# Side-chain changes in a nanobody against a winged helix-turn-helix domain

The starting design is a 113-residue nanobody modelled against a winged helix-turn-helix domain-containing protein from the Terrabacteria group. None of these nanobodies has been made or assayed, and all structures and outcomes are computed.

Target sequence: MAIPDFQAFMYPFLILLKDKKEHSLQEAYSFLAEHFQLTDEEKEERLPSGKQLVYHNRIGWARTYLSKAGLLRIVRRATFVITESGQELINDPSINKLSKNDLLKYKGIQTFLKSKE

Starting design: DVQLVESGGGLVQPGGSLRLSCAASESISDIDFLAWYRQGPGEQRELVAVIDEDGYTDYADSVKGRFTISRDNAKNMVYLLMSNLRPEDTAVYYCNRFGEGPWGQGTQVTVSS

Numbering is sequential along each chain and follows no antibody scheme. The nanobody sits mainly on the target helix bearing Asn57, Trp61, Thr64, Tyr65 and Lys68. Its CDR1 and CDR2 loops gather around Trp61, while CDR3 lies farther along the helix, where binder Glu100 forms a salt bridge with Lys68. Each mutant is compared with the parent, meaning the best design so far.

## 1. Aspartate at position 98

With p.Phe98Asp in CDR3, computed binding goes down sharply. The parent's Phe98 rests on target Thr64, Tyr65 and Lys68, and its backbone hydrogen-bonds to Lys68. The mutant cannot be placed reliably, suggesting that a charge complementary to Lys68 does not compensate for the lost ring.

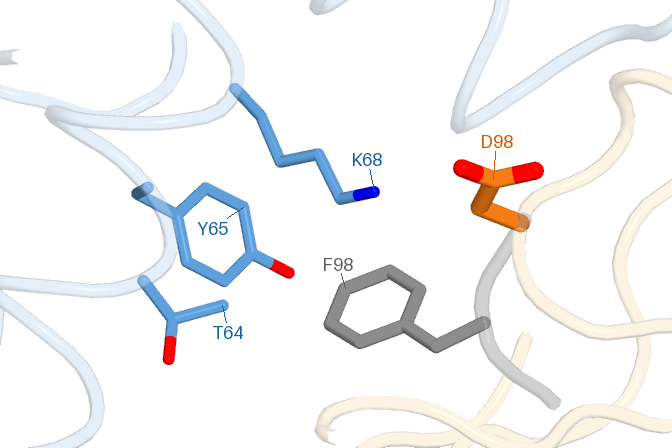
The p.Phe98Asp change beside target Thr64, Tyr65 and Lys68, with the old side chain gray, the new one orange and target residues blue. Dashes in these pictures mark polar contacts in a single prediction; the text follows the consensus of the predictions, so the two can differ.

## 2. Methionine at position 52

The CDR2 mutant p.Asp52Met scores far below the parent. Asp52 hydrogen-bonds to target Asn57 and Trp61 and also lies against the tryptophan. Methionine is a poor hydrogen-bond acceptor, which may explain why no dependable binding mode emerges.

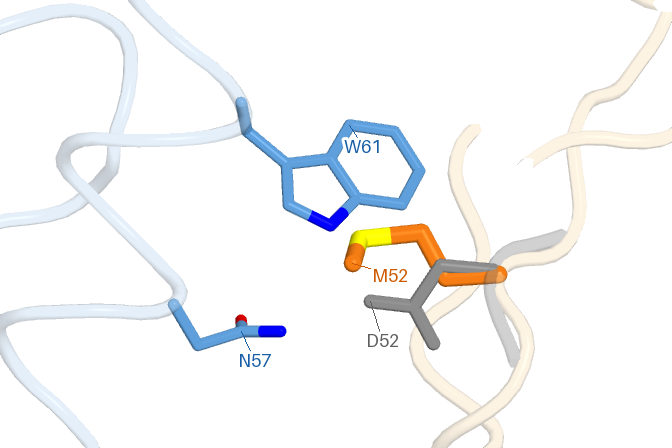
The p.Asp52Met mutant laid onto the parent's pose, with target Asn57 and Trp61.

## 3. Asparagine at position 52

The modelled interface deteriorates greatly with p.Asp52Asn, and the docking becomes uncertain. Asparagine keeps the size of aspartate but loses the charge and swaps an acceptor for a donor. The bonds to target Asn57 and Trp61 therefore seem to need the carboxylate.

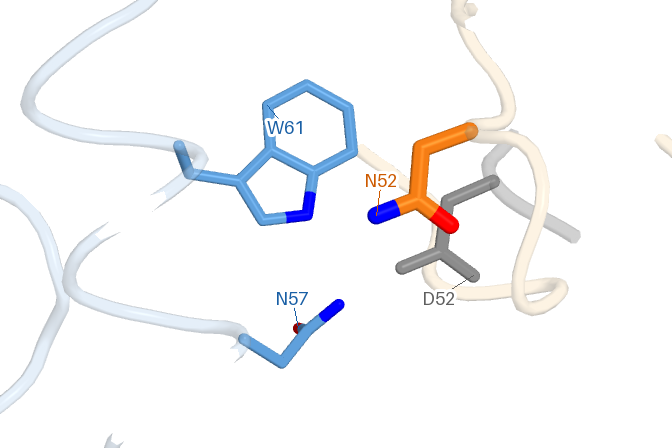
The p.Asp52Asn change near target Asn57 and Trp61.

## 4. Tyrosine at position 98

For p.Phe98Tyr, computed binding falls steeply. Only a hydroxyl is added to the ring that lies on target Thr64, Tyr65 and Lys68, yet no convincing pose remains. The site may lack either room or a partner for that polar group.

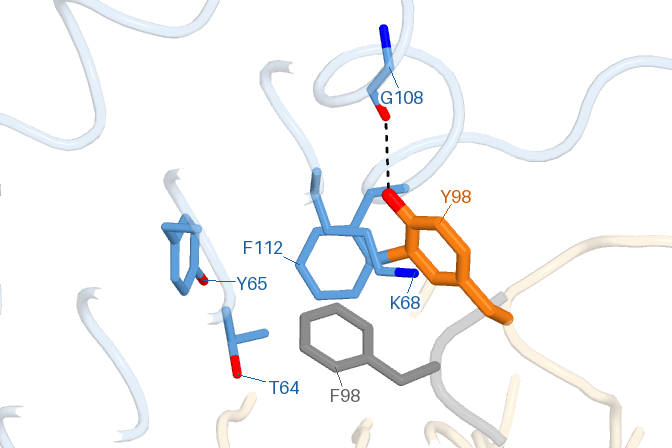
The p.Phe98Tyr change among target Thr64, Tyr65, Lys68, Gly108 and Phe112.

## 5. Lysine at position 98

The p.Phe98Lys mutant scores far below the parent and has no reliable placement. Lysine exchanges the flat ring for a flexible chain and could bring like charge near target Lys68. All three replacements are more polar than phenylalanine, suggesting a preference for a nonpolar side chain.

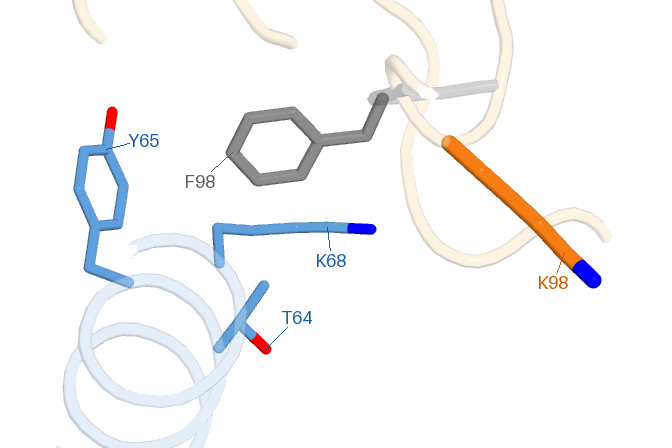
The p.Phe98Lys mutant superposed on the parent's pose, with target Thr64, Tyr65 and Lys68.

## 6. Proline at position 33

In CDR1, p.Phe33Pro makes the modelled interface deteriorate severely. Phe33 covers target Trp61 and Thr64, whereas the mutant's position is unresolved. Proline removes the aromatic surface and restricts the backbone, and either effect could be responsible.

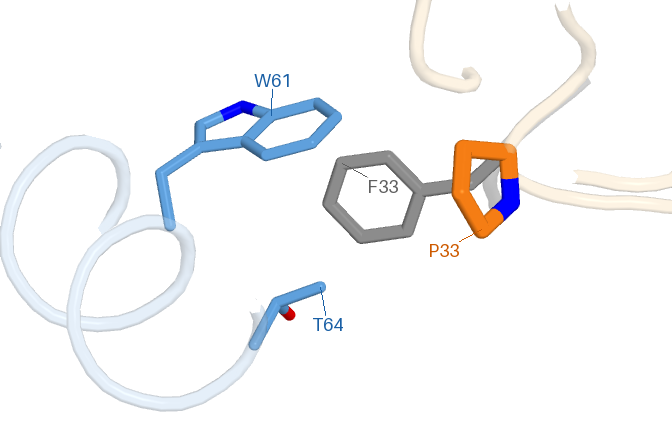
The p.Phe33Pro change next to target Trp61 and Thr64.

## 7. Tryptophan at position 56

The CDR2 mutant p.Tyr56Trp scores below the parent. Both the old and new rings lie against target Arg58 and Trp61. The larger ring gains no partner, but the contacts do not explain the decline.

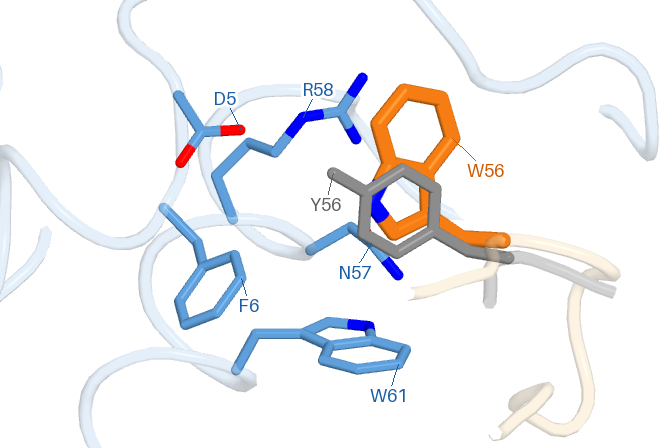
The p.Tyr56Trp change with target Asp5, Phe6, Asn57, Arg58 and Trp61.

## 8. Glutamate at position 56

With p.Tyr56Glu, computed binding goes up sharply. Glu56 keeps the contact with target Trp61 and trades Arg58 for Leu47, in a neighbouring loop. A slender, acidic side chain may suit this spot near Arg58 better than a ring, although no salt bridge appears. This mutant becomes the parent.

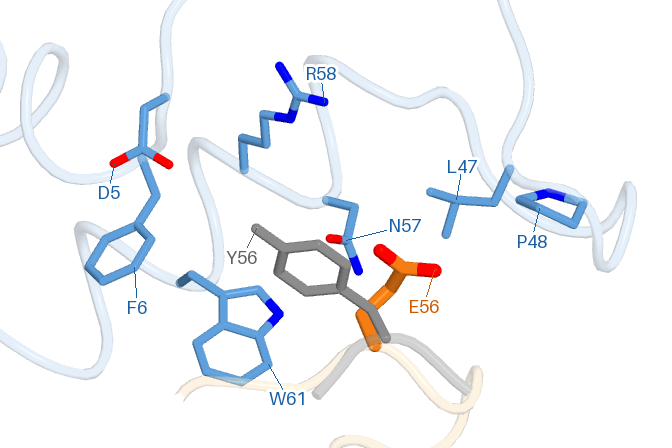
The p.Tyr56Glu change with target Leu47, Pro48, Asn57, Arg58 and Trp61 among the residues drawn.

## 9. Phenylalanine at position 50

The p.Val50Phe mutant, in CDR2, scores far below the new parent. Val50 sits directly against target Trp61. No trustworthy pose is found with phenylalanine, probably because its bulk crowds the space the tryptophan occupies.

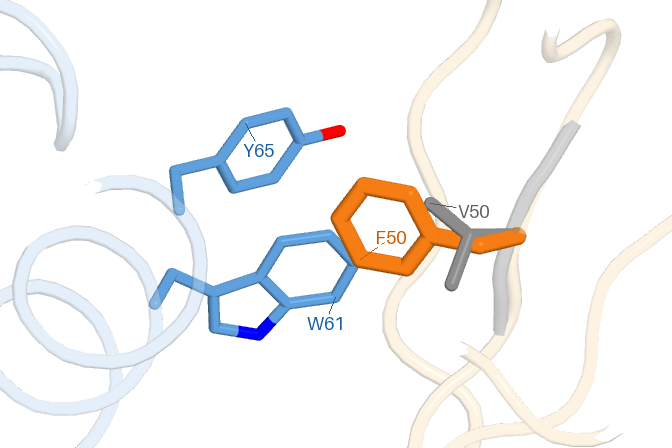
The p.Val50Phe mutant laid onto the parent's pose, with target Trp61 and Tyr65.

## 10. Phenylalanine at position 56

Computed binding goes down steeply with p.Glu56Phe. The ring still touches target Trp61 but loses glutamate's contact with Leu47, along with the negative charge. With the tyrosine and tryptophan results, this suggests that aromatic bulk is a poorer match here than glutamate.

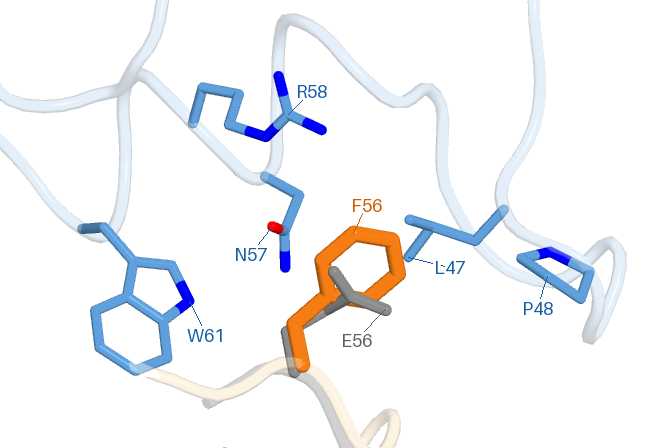
The p.Glu56Phe change with target Leu47, Pro48, Asn57, Arg58 and Trp61.

## 11. Proline at position 33 with Glu56

On the present parent, p.Phe33Pro again scores far below its reference. The ring that covers target Trp61 and Thr64 is gone, and the docking is once more uncertain. Glu56 evidently cannot offset this change.

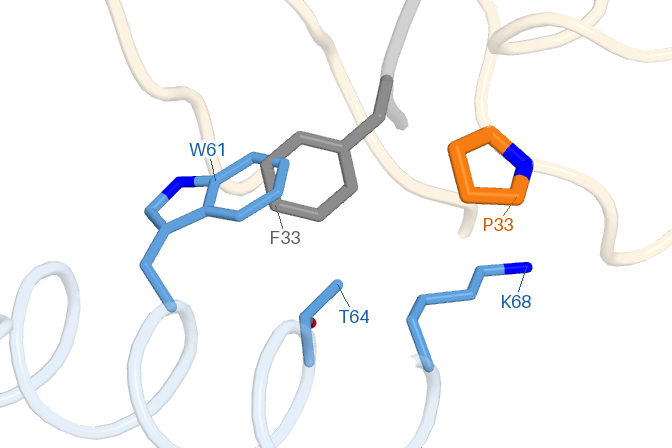
The p.Phe33Pro change beside target Trp61, Thr64 and Lys68.

## 12. Leucine at position 54

The modelled interface deteriorates greatly with p.Asp54Leu in CDR2. Asp54 touches target Leu47, so leucine might seem a natural partner, but the mutant has no dependable pose. This target loop also carries Ser49, Lys51 and Gln52, and may prefer a small, acidic neighbour.

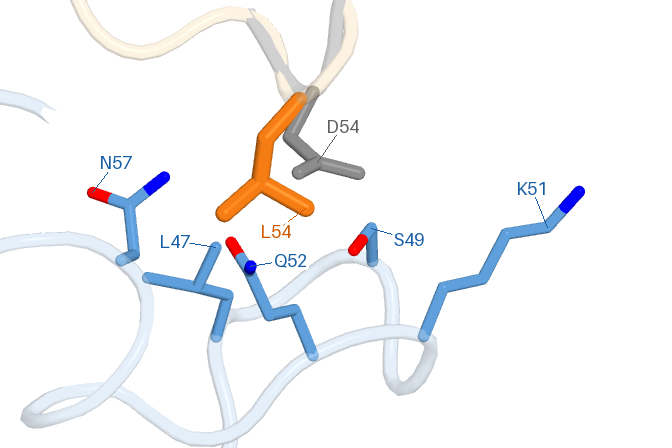
The p.Asp54Leu mutant superposed on the parent's pose, with target Leu47, Ser49, Lys51, Gln52 and Asn57.

## 13. Asparagine at position 52 with Glu56

Applied to this parent, p.Asp52Asn sends computed binding far down. The pose shifts, and Asn52 makes no lasting contact where aspartate bonded to target Asn57 and Trp61. Binder Asp54 leaves Leu47, while binder Asp58 gains packing on Tyr65 and loses it on target Lys100. The carboxylate at position 52 thus appears to hold CDR2 in register.

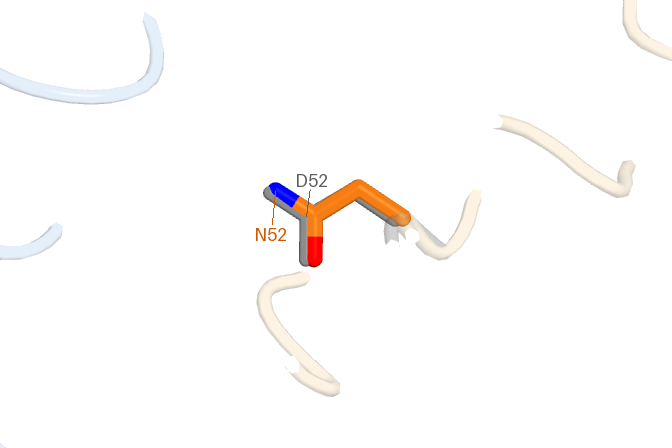
The p.Asp52Asn change with the parent laid onto the new pose, where no target residue is near enough to be drawn.

## 14. Tyrosine at position 98 with Glu56

The p.Phe98Tyr mutant scores far below this parent too. The phenylalanine's seat on target Thr64, Tyr65 and Lys68 gives way to an uncertain placement. The hydroxyl seems poorly tolerated with either tyrosine or glutamate at position 56.

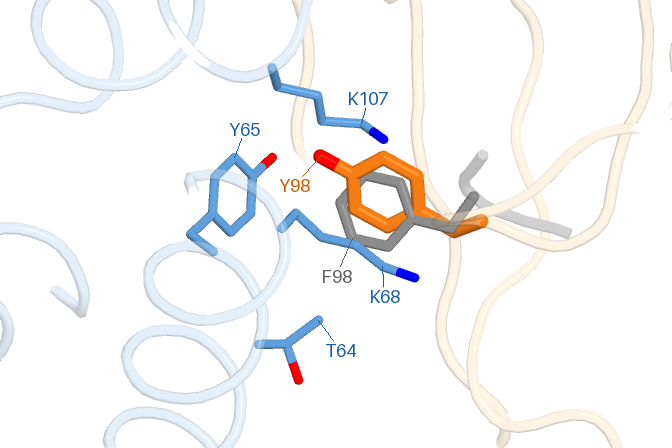
The p.Phe98Tyr mutant laid onto the parent's pose, with target Thr64, Tyr65, Lys68 and Lys107.

## 15. Alanine at position 58

With p.Asp58Ala in CDR2, the modelled interface deteriorates severely. Asp58 nestles against target Phe6, Trp61 and Lys100, hydrogen-bonds to Tyr65 and forms a salt bridge with Lys100. Alanine lacks both the reach and the charge, which plausibly explains why no reliable pose survives.

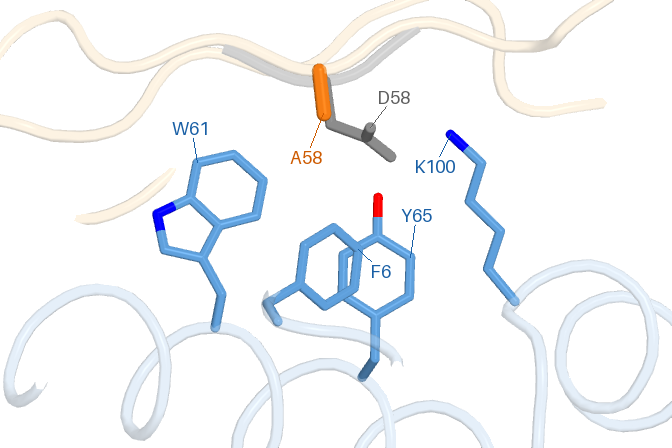
The p.Asp58Ala mutant superposed on the parent's pose, with target Phe6, Trp61, Tyr65 and Lys100.

## 16. Phenylalanine at position 99

For p.Gly99Phe in CDR3, computed binding goes up greatly. Gly99 has no persistent contact, whereas the new ring lies against target Lys68, Ile109, Phe112 and Leu113, apparently filling an unused hydrophobic patch. The framework joins in, with binder Tyr37 touching Leu113 and binder Gln44 bonding to Gln110 and resting on Lys114. The hydrogen bonds from binder Asp58 to Tyr65 and from the Phe98 backbone to Lys68 are lost, but the gains seem to outweigh them. The change is retained.

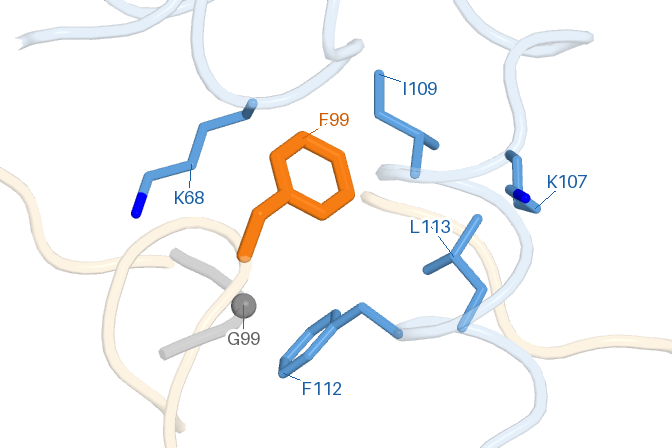
The p.Gly99Phe change among target Lys68, Lys107, Ile109, Phe112 and Leu113.

## The final design

The best design carries p.Tyr56Glu and p.Gly99Phe. It scores far above the starting design, and its interface is predicted with confidence.

Final design: DVQLVESGGGLVQPGGSLRLSCAASESISDIDFLAWYRQGPGEQRELVAVIDEDGETDYADSVKGRFTISRDNAKNMVYLLMSNLRPEDTAVYYCNRFFEGPWGQGTQVTVSS

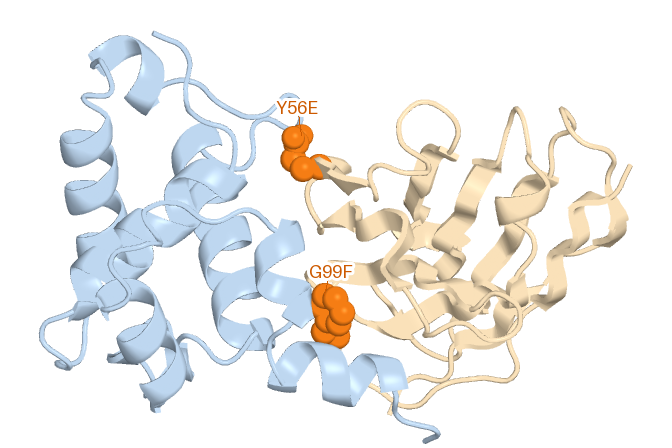
The whole final complex, with the target pale blue, the binder pale orange and side chains that differ from the start as orange spheres.

In this model, framework Arg45 and Trp103 also engage the target's C-terminal residues, between Phe112 and Glu117. Binder Lys64 lies close to target Lys100, a possible repulsion that no mutant examines.

## What the target wants

The predictions favor a binder that surrounds target Trp61 with well-fitted side chains, including phenylalanine at position 33 and a compact valine at 50. They also favor an acidic CDR2, with Asp52 bonding to Asn57 and Trp61, Asp54 and Glu56 beside Leu47, and Asp58 paired with target Lys100. In CDR3 they favor two phenylalanines, one at 98 over Thr64, Tyr65 and Lys68, and one at 99 against Ile109, Phe112 and Leu113.

The models argue against proline at 33, added bulk at 50, aromatic rings at 56, uncharged replacements for the CDR2 aspartates, and polar or charged groups at 98. Even the conservative exchanges p.Asp52Asn and p.Phe98Tyr carry a large predicted cost.